Interviewer: How does the starting design, a 68-residue minibinder, sit on its target, the UPF0342 protein FD15_GL001692 from Lactobacillaceae?

Target: MINIYDYANQLEQNLRQTEEYQELKKAYADVKADENSYKEFKKFQEAQMEFQNKQAKGELTDSDVDKIKSLGEKIEKKKVIMTLMEKERKLAQVMDEINKIMFKPVNELYQD

Starting binder: SEIQRTIAAARNIVKNAEKPTFFATFKTVMALLDLLKYGNPTKEEEQEMLKLVIDQFQILQDFYKDNQ

In silico complex, binder last:
């Protein structure tokens, strides 16, 4: 009797050994260790709280939107963030391929 | 419309209980903010987009808290 959950657990363990997973794990650690990115994220968090407060009071302006967009753009341009985004994209491609394999029998039922 | 597709994407991030990626959440926030500025949303769309921005902000904050 085939137990599909045993194979799913084995796949999860094998996924941890892939280059895509290991590189993503390192990229997360690198972001957490980067002081400049942390400082910019704290500014973004402060702007988020101000944005939230003004939105709740009905006082939100275009300038408030511009401020948080500008801070987000600075974060997005940090090298450690750009690296994290690329590694997430690569792992997402692996997960998409696995998903396609898993759904082949279901998709075959809908195709006639 | 682009606004409705972006709203749907943001809802999926919040609704799907598993931890979303930083990339997906951050890009969705930036897309919502761009549409709030330049997309000319209806009043109802604007209110929903603002709520979704706040929800995405919470997800981003949790990412940096190191949850352990």
């Amino acid at each position: 009797m085939i137990n599909i959950y045993d194979y799913a657990n084995q796949l999860e363990q094998n996924l941890r050994q892939t280059e895509e997973y290991q590189e993503l794990k390192k990229a997360y650690a690198d972001v957490k260790a980067d002081e400049n990115s942390y400082k910019e994220f704290k500014k973004f968090q402060e702007a988020q709280m101000e944005f939230q407060n003004k939105q709740a009071k009905g006082e939100l302006t275009d300038s408030d939107v511009d401020k948080i967009k500008s801070l987000g753009e600075k974060i997005e341009k940090k090298k450690v963030i750009m690296t994290l985004m690329e590694k997430e994209r690569k792992l997402a491609q692996v997960m998409d391929e696995i998903n396609k394999i898993m759904f082949k029998p279901v998709n075959e039922l809908y195709q006639d | 419309s682009e606004i409705q597709r972006t709203i749907a994407a943001a809802r999926n991030i919040v609704k799907n209980a598993e931890k979303p990626t930083f990339f997906a959440t951050f890009k969705t926030v930036m897309a919502l903010l761009d549409l709030l500025k330049y997309g000319n949303p209806t009043k109802e769309e604007e209110q929903e987009m603002l709520k979704l921005v706040i929800d995405q902000f919470q997800i981003l904050q949790d990412f940096y808290k190191d949850n352990q």

Designer: Its second and third helices form the interface. On helix 2, F26 rests against target F44, G72, I75 and E76, while K27, D34 and K37 make salt bridges. On helix 3, L50, V53, I54 and F57 gather around target F51. All structures and binding outcomes here are computed, and none comes from an experiment.

Interviewer: With that as the baseline, what does the first round, K27→R/F57→D/Q58→M/Y64→F, do?

Designer: Predicted affinity falls, and the variant has no reliable placement. Binder F57 normally lies against target F44, Q48, F51 and I68, so putting a charge in that largely nonpolar site is a plausible cause, though the substitutions cannot be separated.

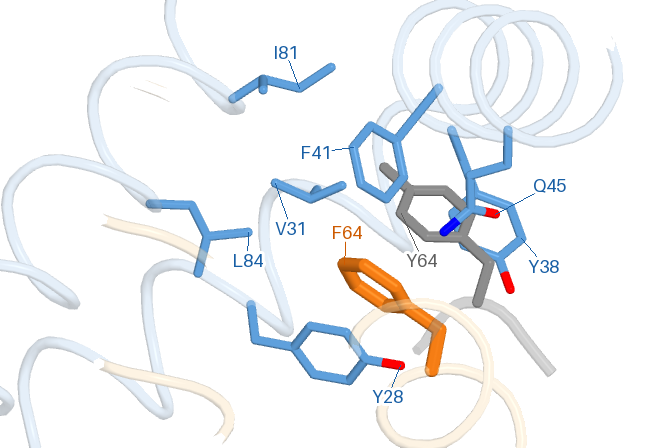
Y64→F near target Y28, V31, Y38 and F41, with the old side chain gray, the new one orange and target residues blue. Only one of the repeated predictions is pictured each time, with dashes for its possible hydrogen bonds; the text counts only contacts that most of the models share.

Interviewer: What about F23→Y/L33→E/I54→L/Q61→N?

Designer: The set is expected to reduce affinity, and the binding mode is again uncertain. Glutamate may be a poor replacement for binder L33, which leans on target I68 and K69, but the other substitutions also alter interface residues.

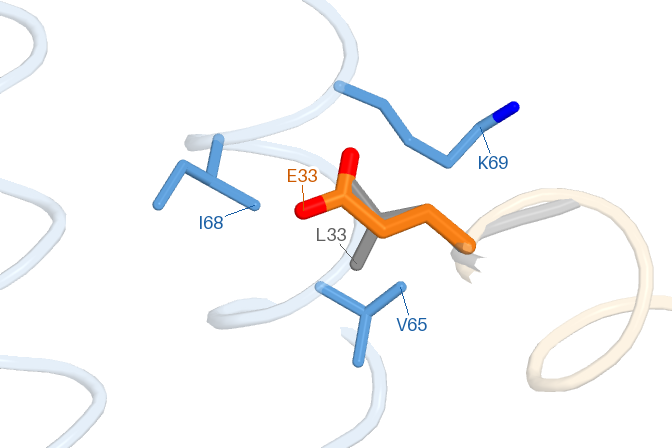
L33→E, overlaid on the baseline pose, beside target V65, I68 and K69.

Interviewer: And F23→M alone?

Designer: Computed binding is about level, so the baseline stays. Methionine keeps the contact with target M85 but loses the packing and backbone hydrogen bond to E88, suggesting that those are dispensable here.

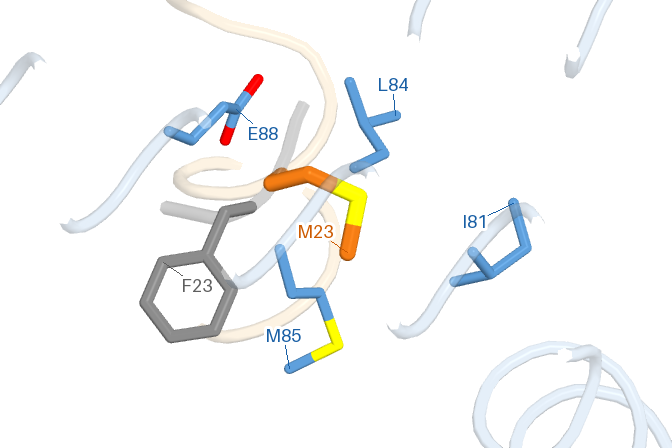
F23→M with target I81, L84, M85 and E88.

Interviewer: How does I54→A fare?

Designer: Predicted affinity rises, making this the baseline. Alanine still touches target F51 and Q52, and adds Q55. Nearby, binder K51 meets target Q55 and binder Q58 hydrogen-bonds to target Q52. The smaller side chain probably lets the helix settle closer, although binder E46 now approaches the similarly charged target D62.

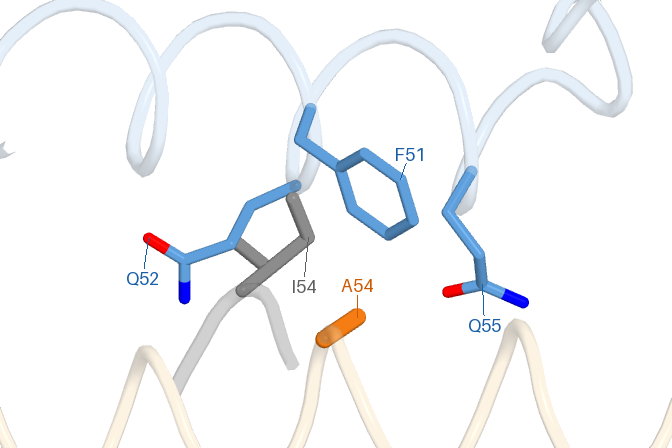
I54→A with target F51, Q52 and Q55.

Interviewer: What comes of K27→Y/D34→R/L50→S/Q58→H?

Designer: Computed binding goes down sharply. The salt bridges from binder K27 to target E76 and from binder D34 to target K69 disappear, though the new arginine pairs with E76. Serine only grazes target L60, where leucine packs. Lost charge pairing and lost nonpolar contact may both contribute.

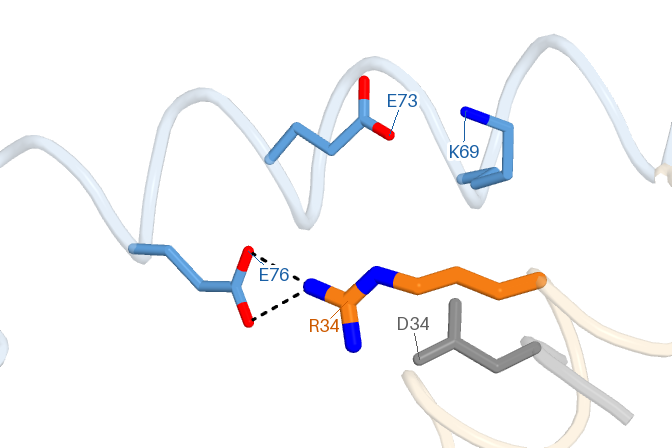
D34→R with target K69, E73 and E76.

Interviewer: And the binder's own L60→E?

Designer: It is predicted to be harmless, but is not kept. Leucine hardly reaches target Q48, whereas glutamate hydrogen-bonds to it. Losses elsewhere, including the bridge from binder K27 to target E76, may cancel that gain.

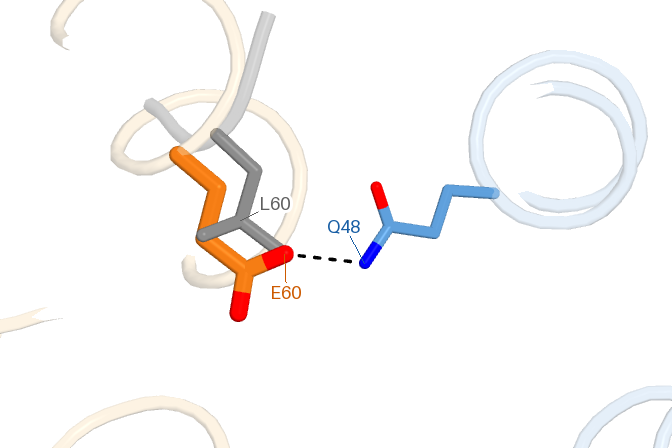
L60→E beside target Q48.

Interviewer: What does M30→S/F57→H do?

Designer: Predicted affinity falls steeply, with no dependable model of the complex. In the baseline, M30 covers target G72, E73 and E76, and F57 contacts target Q48, F51, Q52 and I68. Smaller, more polar replacements probably fill these sites poorly, though either could dominate the loss.

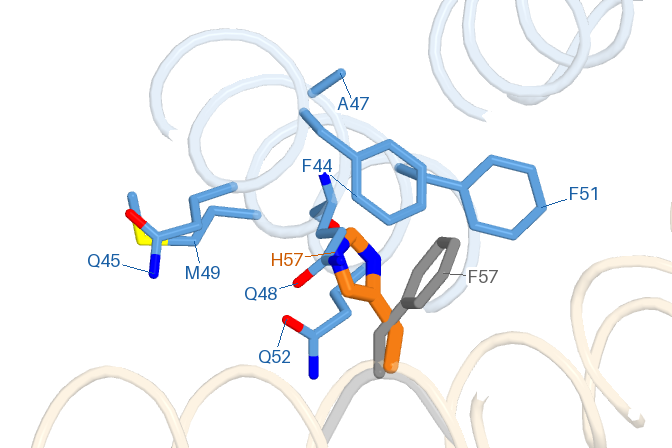
F57→H, overlaid on the baseline pose, near target F44, Q48, F51 and Q52.

Interviewer: How about F23→L?

Designer: This is expected to enhance affinity and joins the baseline. Leucine keeps target M85 and reaches R89, giving up the backbone bond to E88, while binder F26 gains target M82. Since methionine makes little difference here, leucine's branched shape may matter more than simply removing the ring.

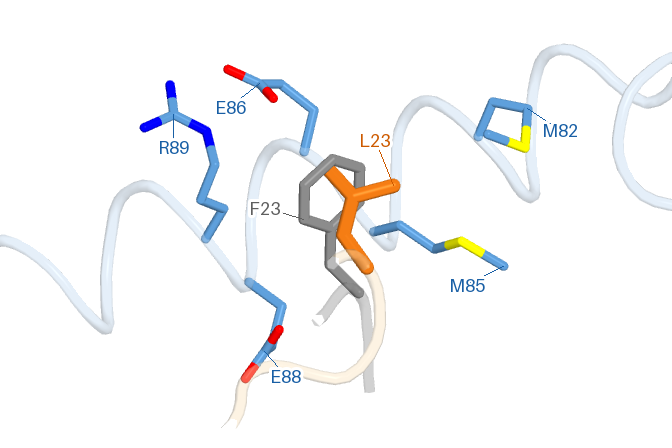
F23→L with target M82, M85, E88 and R89.

Interviewer: What happens with F22→M/E46→R?

Designer: Computed binding goes up, and both carry forward. Arginine replaces a likely repulsion from target D62 with a salt bridge. Methionine retains the backbone bond to target E88 but loses phenylalanine's packing against F41 and M85. The charge reversal is the easier explanation, though it is not tested alone.

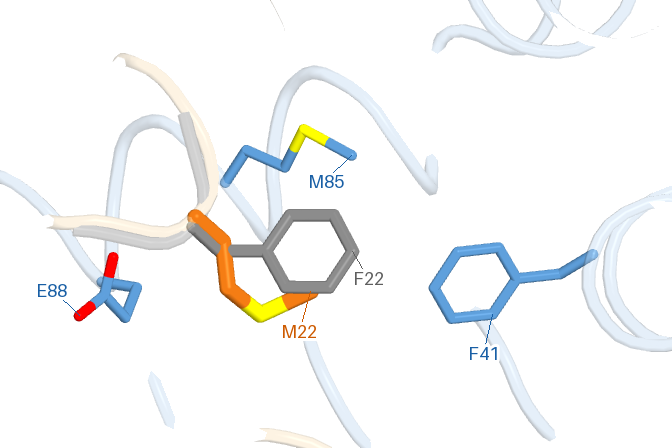
F22→M with target F41, M85 and E88.

Interviewer: And E18→D/A54→L?

Designer: The pair is predicted to be harmful. Aspartate no longer sits by the acidic target D96, and leucine touches the same residues as alanine. However, binder K51 loses target Q55, binder Q58 loses target Q52, and binder Q61 switches its hydrogen bond from target Q48 to Q52. Bulk at position 54 seems to disturb its neighbours, much as isoleucine does.

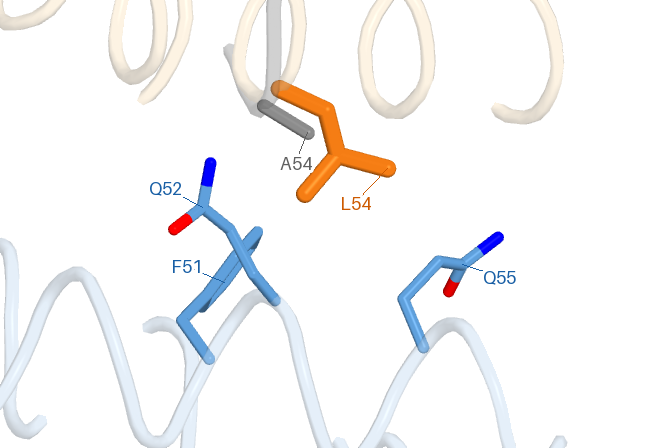
A54→L with target F51, Q52 and Q55.

Interviewer: Where does E18→P/N67→L lead?

Designer: Predicted affinity hardly moves, so the baseline stands. Proline removes the negative charge near target D96. Where asparagine only brushes target Y28, leucine nestles against Y28, V31 and F41, with a backbone hydrogen bond to Y38. These contacts don't explain the lack of benefit.

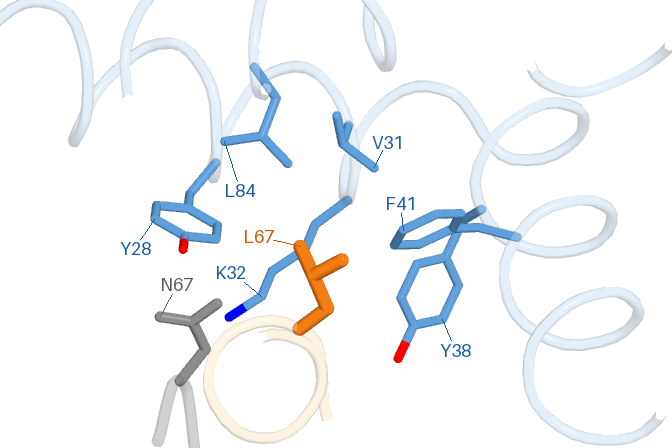
N67→L, with the old binder overlaid on the new pose, near target Y28, V31, Y38 and F41.

Interviewer: What about P20→A/D66→R/N67→L?

Designer: Predicted affinity rises, and all three enter the baseline. Leucine rests on target Y28, while binder positions 20 and 66 have no lasting target contact before or after. The same leucine appears in the previous round without a gain, so the cause remains unclear.

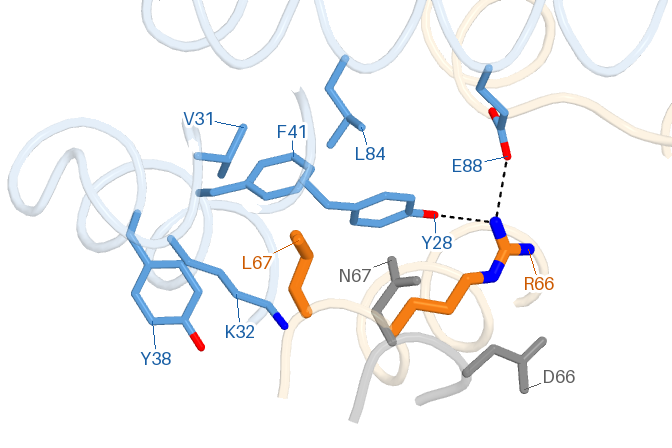
N67→L and D66→R, with the old binder overlaid on the new pose, and target Y28, V31, F41 and E88.

Interviewer: How does F26→I/L50→A/F63→Q compare?

Designer: Computed binding goes down. Binder F26 spans target F44, G72, I75, E76, M82 and M85, of which isoleucine keeps only M85. Alanine scarcely reaches target L60, and glutamine loses the contact with target E88. Each substitution removes packing, so they may share the blame.

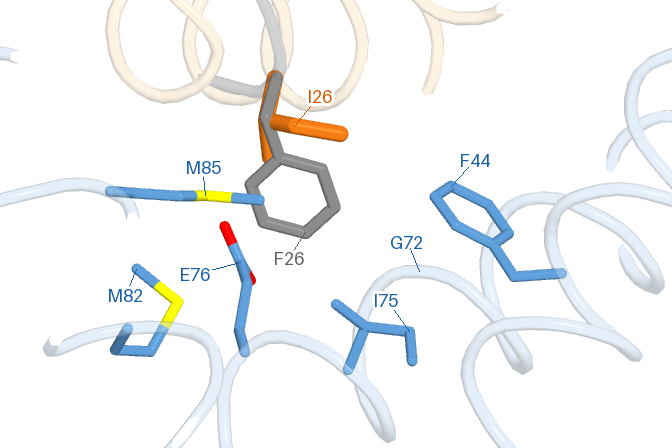
F26→I with target F44, G72, I75, E76, M82 and M85.

Interviewer: And T21→D/V53→I/D55→S/F63→I?

Designer: Together they are expected to enhance affinity, and they become the baseline. Aspartate lies against target R89, which threonine only skims, though it also nears the acidic E88. Binder I53 and I63 keep target F51 and E88 respectively, and position 55 stays out of contact. Binder L23, L36 and L67 gain target E86, V65 and L24 respectively, hinting at a snugger overall fit that no single substitution can claim.

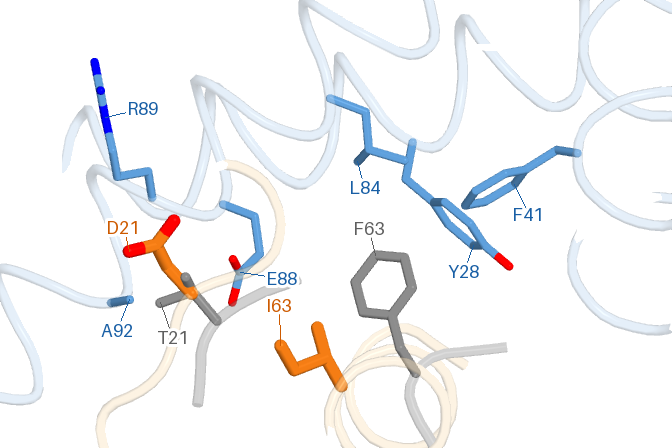
T21→D and F63→I with target Y28, F41, L84, E88, R89 and A92.

Interviewer: What does L23→R/L33→Y give?

Designer: Predicted affinity falls. Arginine keeps leucine's contacts and bridges to target E86, but brings positive charge close to R89. Tyrosine still meets target I68 and K69, yet binder L36 loses target V65 and binder K37 loses target K69. Repulsion, crowding by the ring, or both could be responsible.

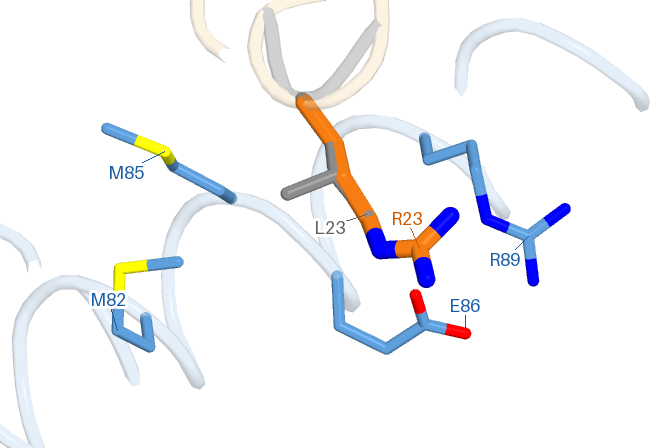
L23→R with target M82, M85, E86 and R89.

Interviewer: How about F26→A/L50→V/L60→M?

Designer: That combination is predicted to be harmful. Alanine retains only target M85 from the ring's broad site. Valine still reaches target L60, and methionine, like the leucine before it, makes only glancing contact. Binder Q61 and Y64 also lose their hydrogen bonds to target Q48. Emptying the ring's site is my main suspect.

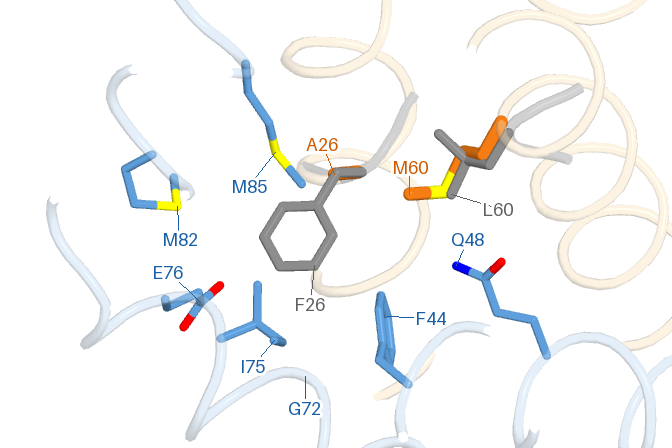
F26→A and L60→M with target F44, Q48, G72, I75, M82 and M85.

Interviewer: And F26→Y/L60→Y?

Designer: Computed binding is essentially unchanged, and neither is kept. Binder Y26 preserves most of phenylalanine's packing and hydrogen-bonds to the target backbone at G72 and E76. Binder Y60 now contacts target F41, Q48 and M85, but binder Y64 loses target Q48. The gains and losses may balance.

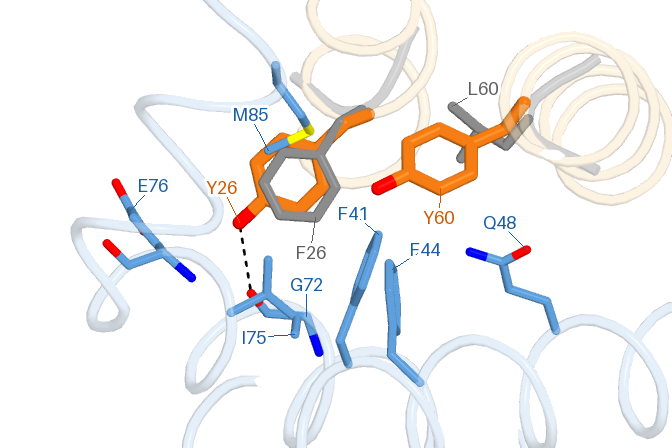
F26→Y and L60→Y with target F41, F44, Q48, G72, E76 and M85.

Interviewer: Which design comes out best overall?

Designer: The one carrying P20→A/T21→D/F22→M/F23→L/E46→R/V53→I/I54→A/D55→S/F63→I/D66→R/N67→L. Its predicted binding is far better than the start's, and its interface is modelled with confidence.

Final binder: SEIQRTIAAARNIVKNAEKADMLATFKTVMALLDLLKYGNPTKEERQEMLKLIASQFQILQDIYKRLQ

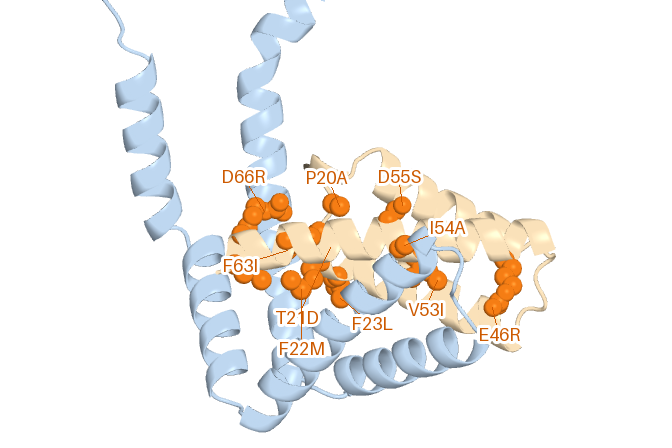
The whole final complex, with the target pale blue, the binder pale orange and side chains that differ from the start as orange spheres.

Interviewer: So what does this target want from a binder?

Designer: The predictions favor a nonpolar face spread across two helices. On the binder, that means an aromatic ring at 26 for the site around target F44, I75 and M82, and phenylalanine at 57 against target F51 and I68, supported by binder M30, L33 and L50. Those preferences are inferred from grouped substitutions. The cleanest evidence supports a small residue at binder 54, facing target F51, Q52 and Q55, and leucine at binder 23, against target M85.

Around that core, they favor complementary charges, with binder D34, K37 and R46 opposite target K69, D66 and D62, and hydrogen bonds to target Q48 and Q52. They argue against shrinking the core side chains, making them charged or strongly polar, or putting bulk at binder 54. Extra contacts do not reliably raise predicted affinity, particularly when neighbouring ones are lost in exchange.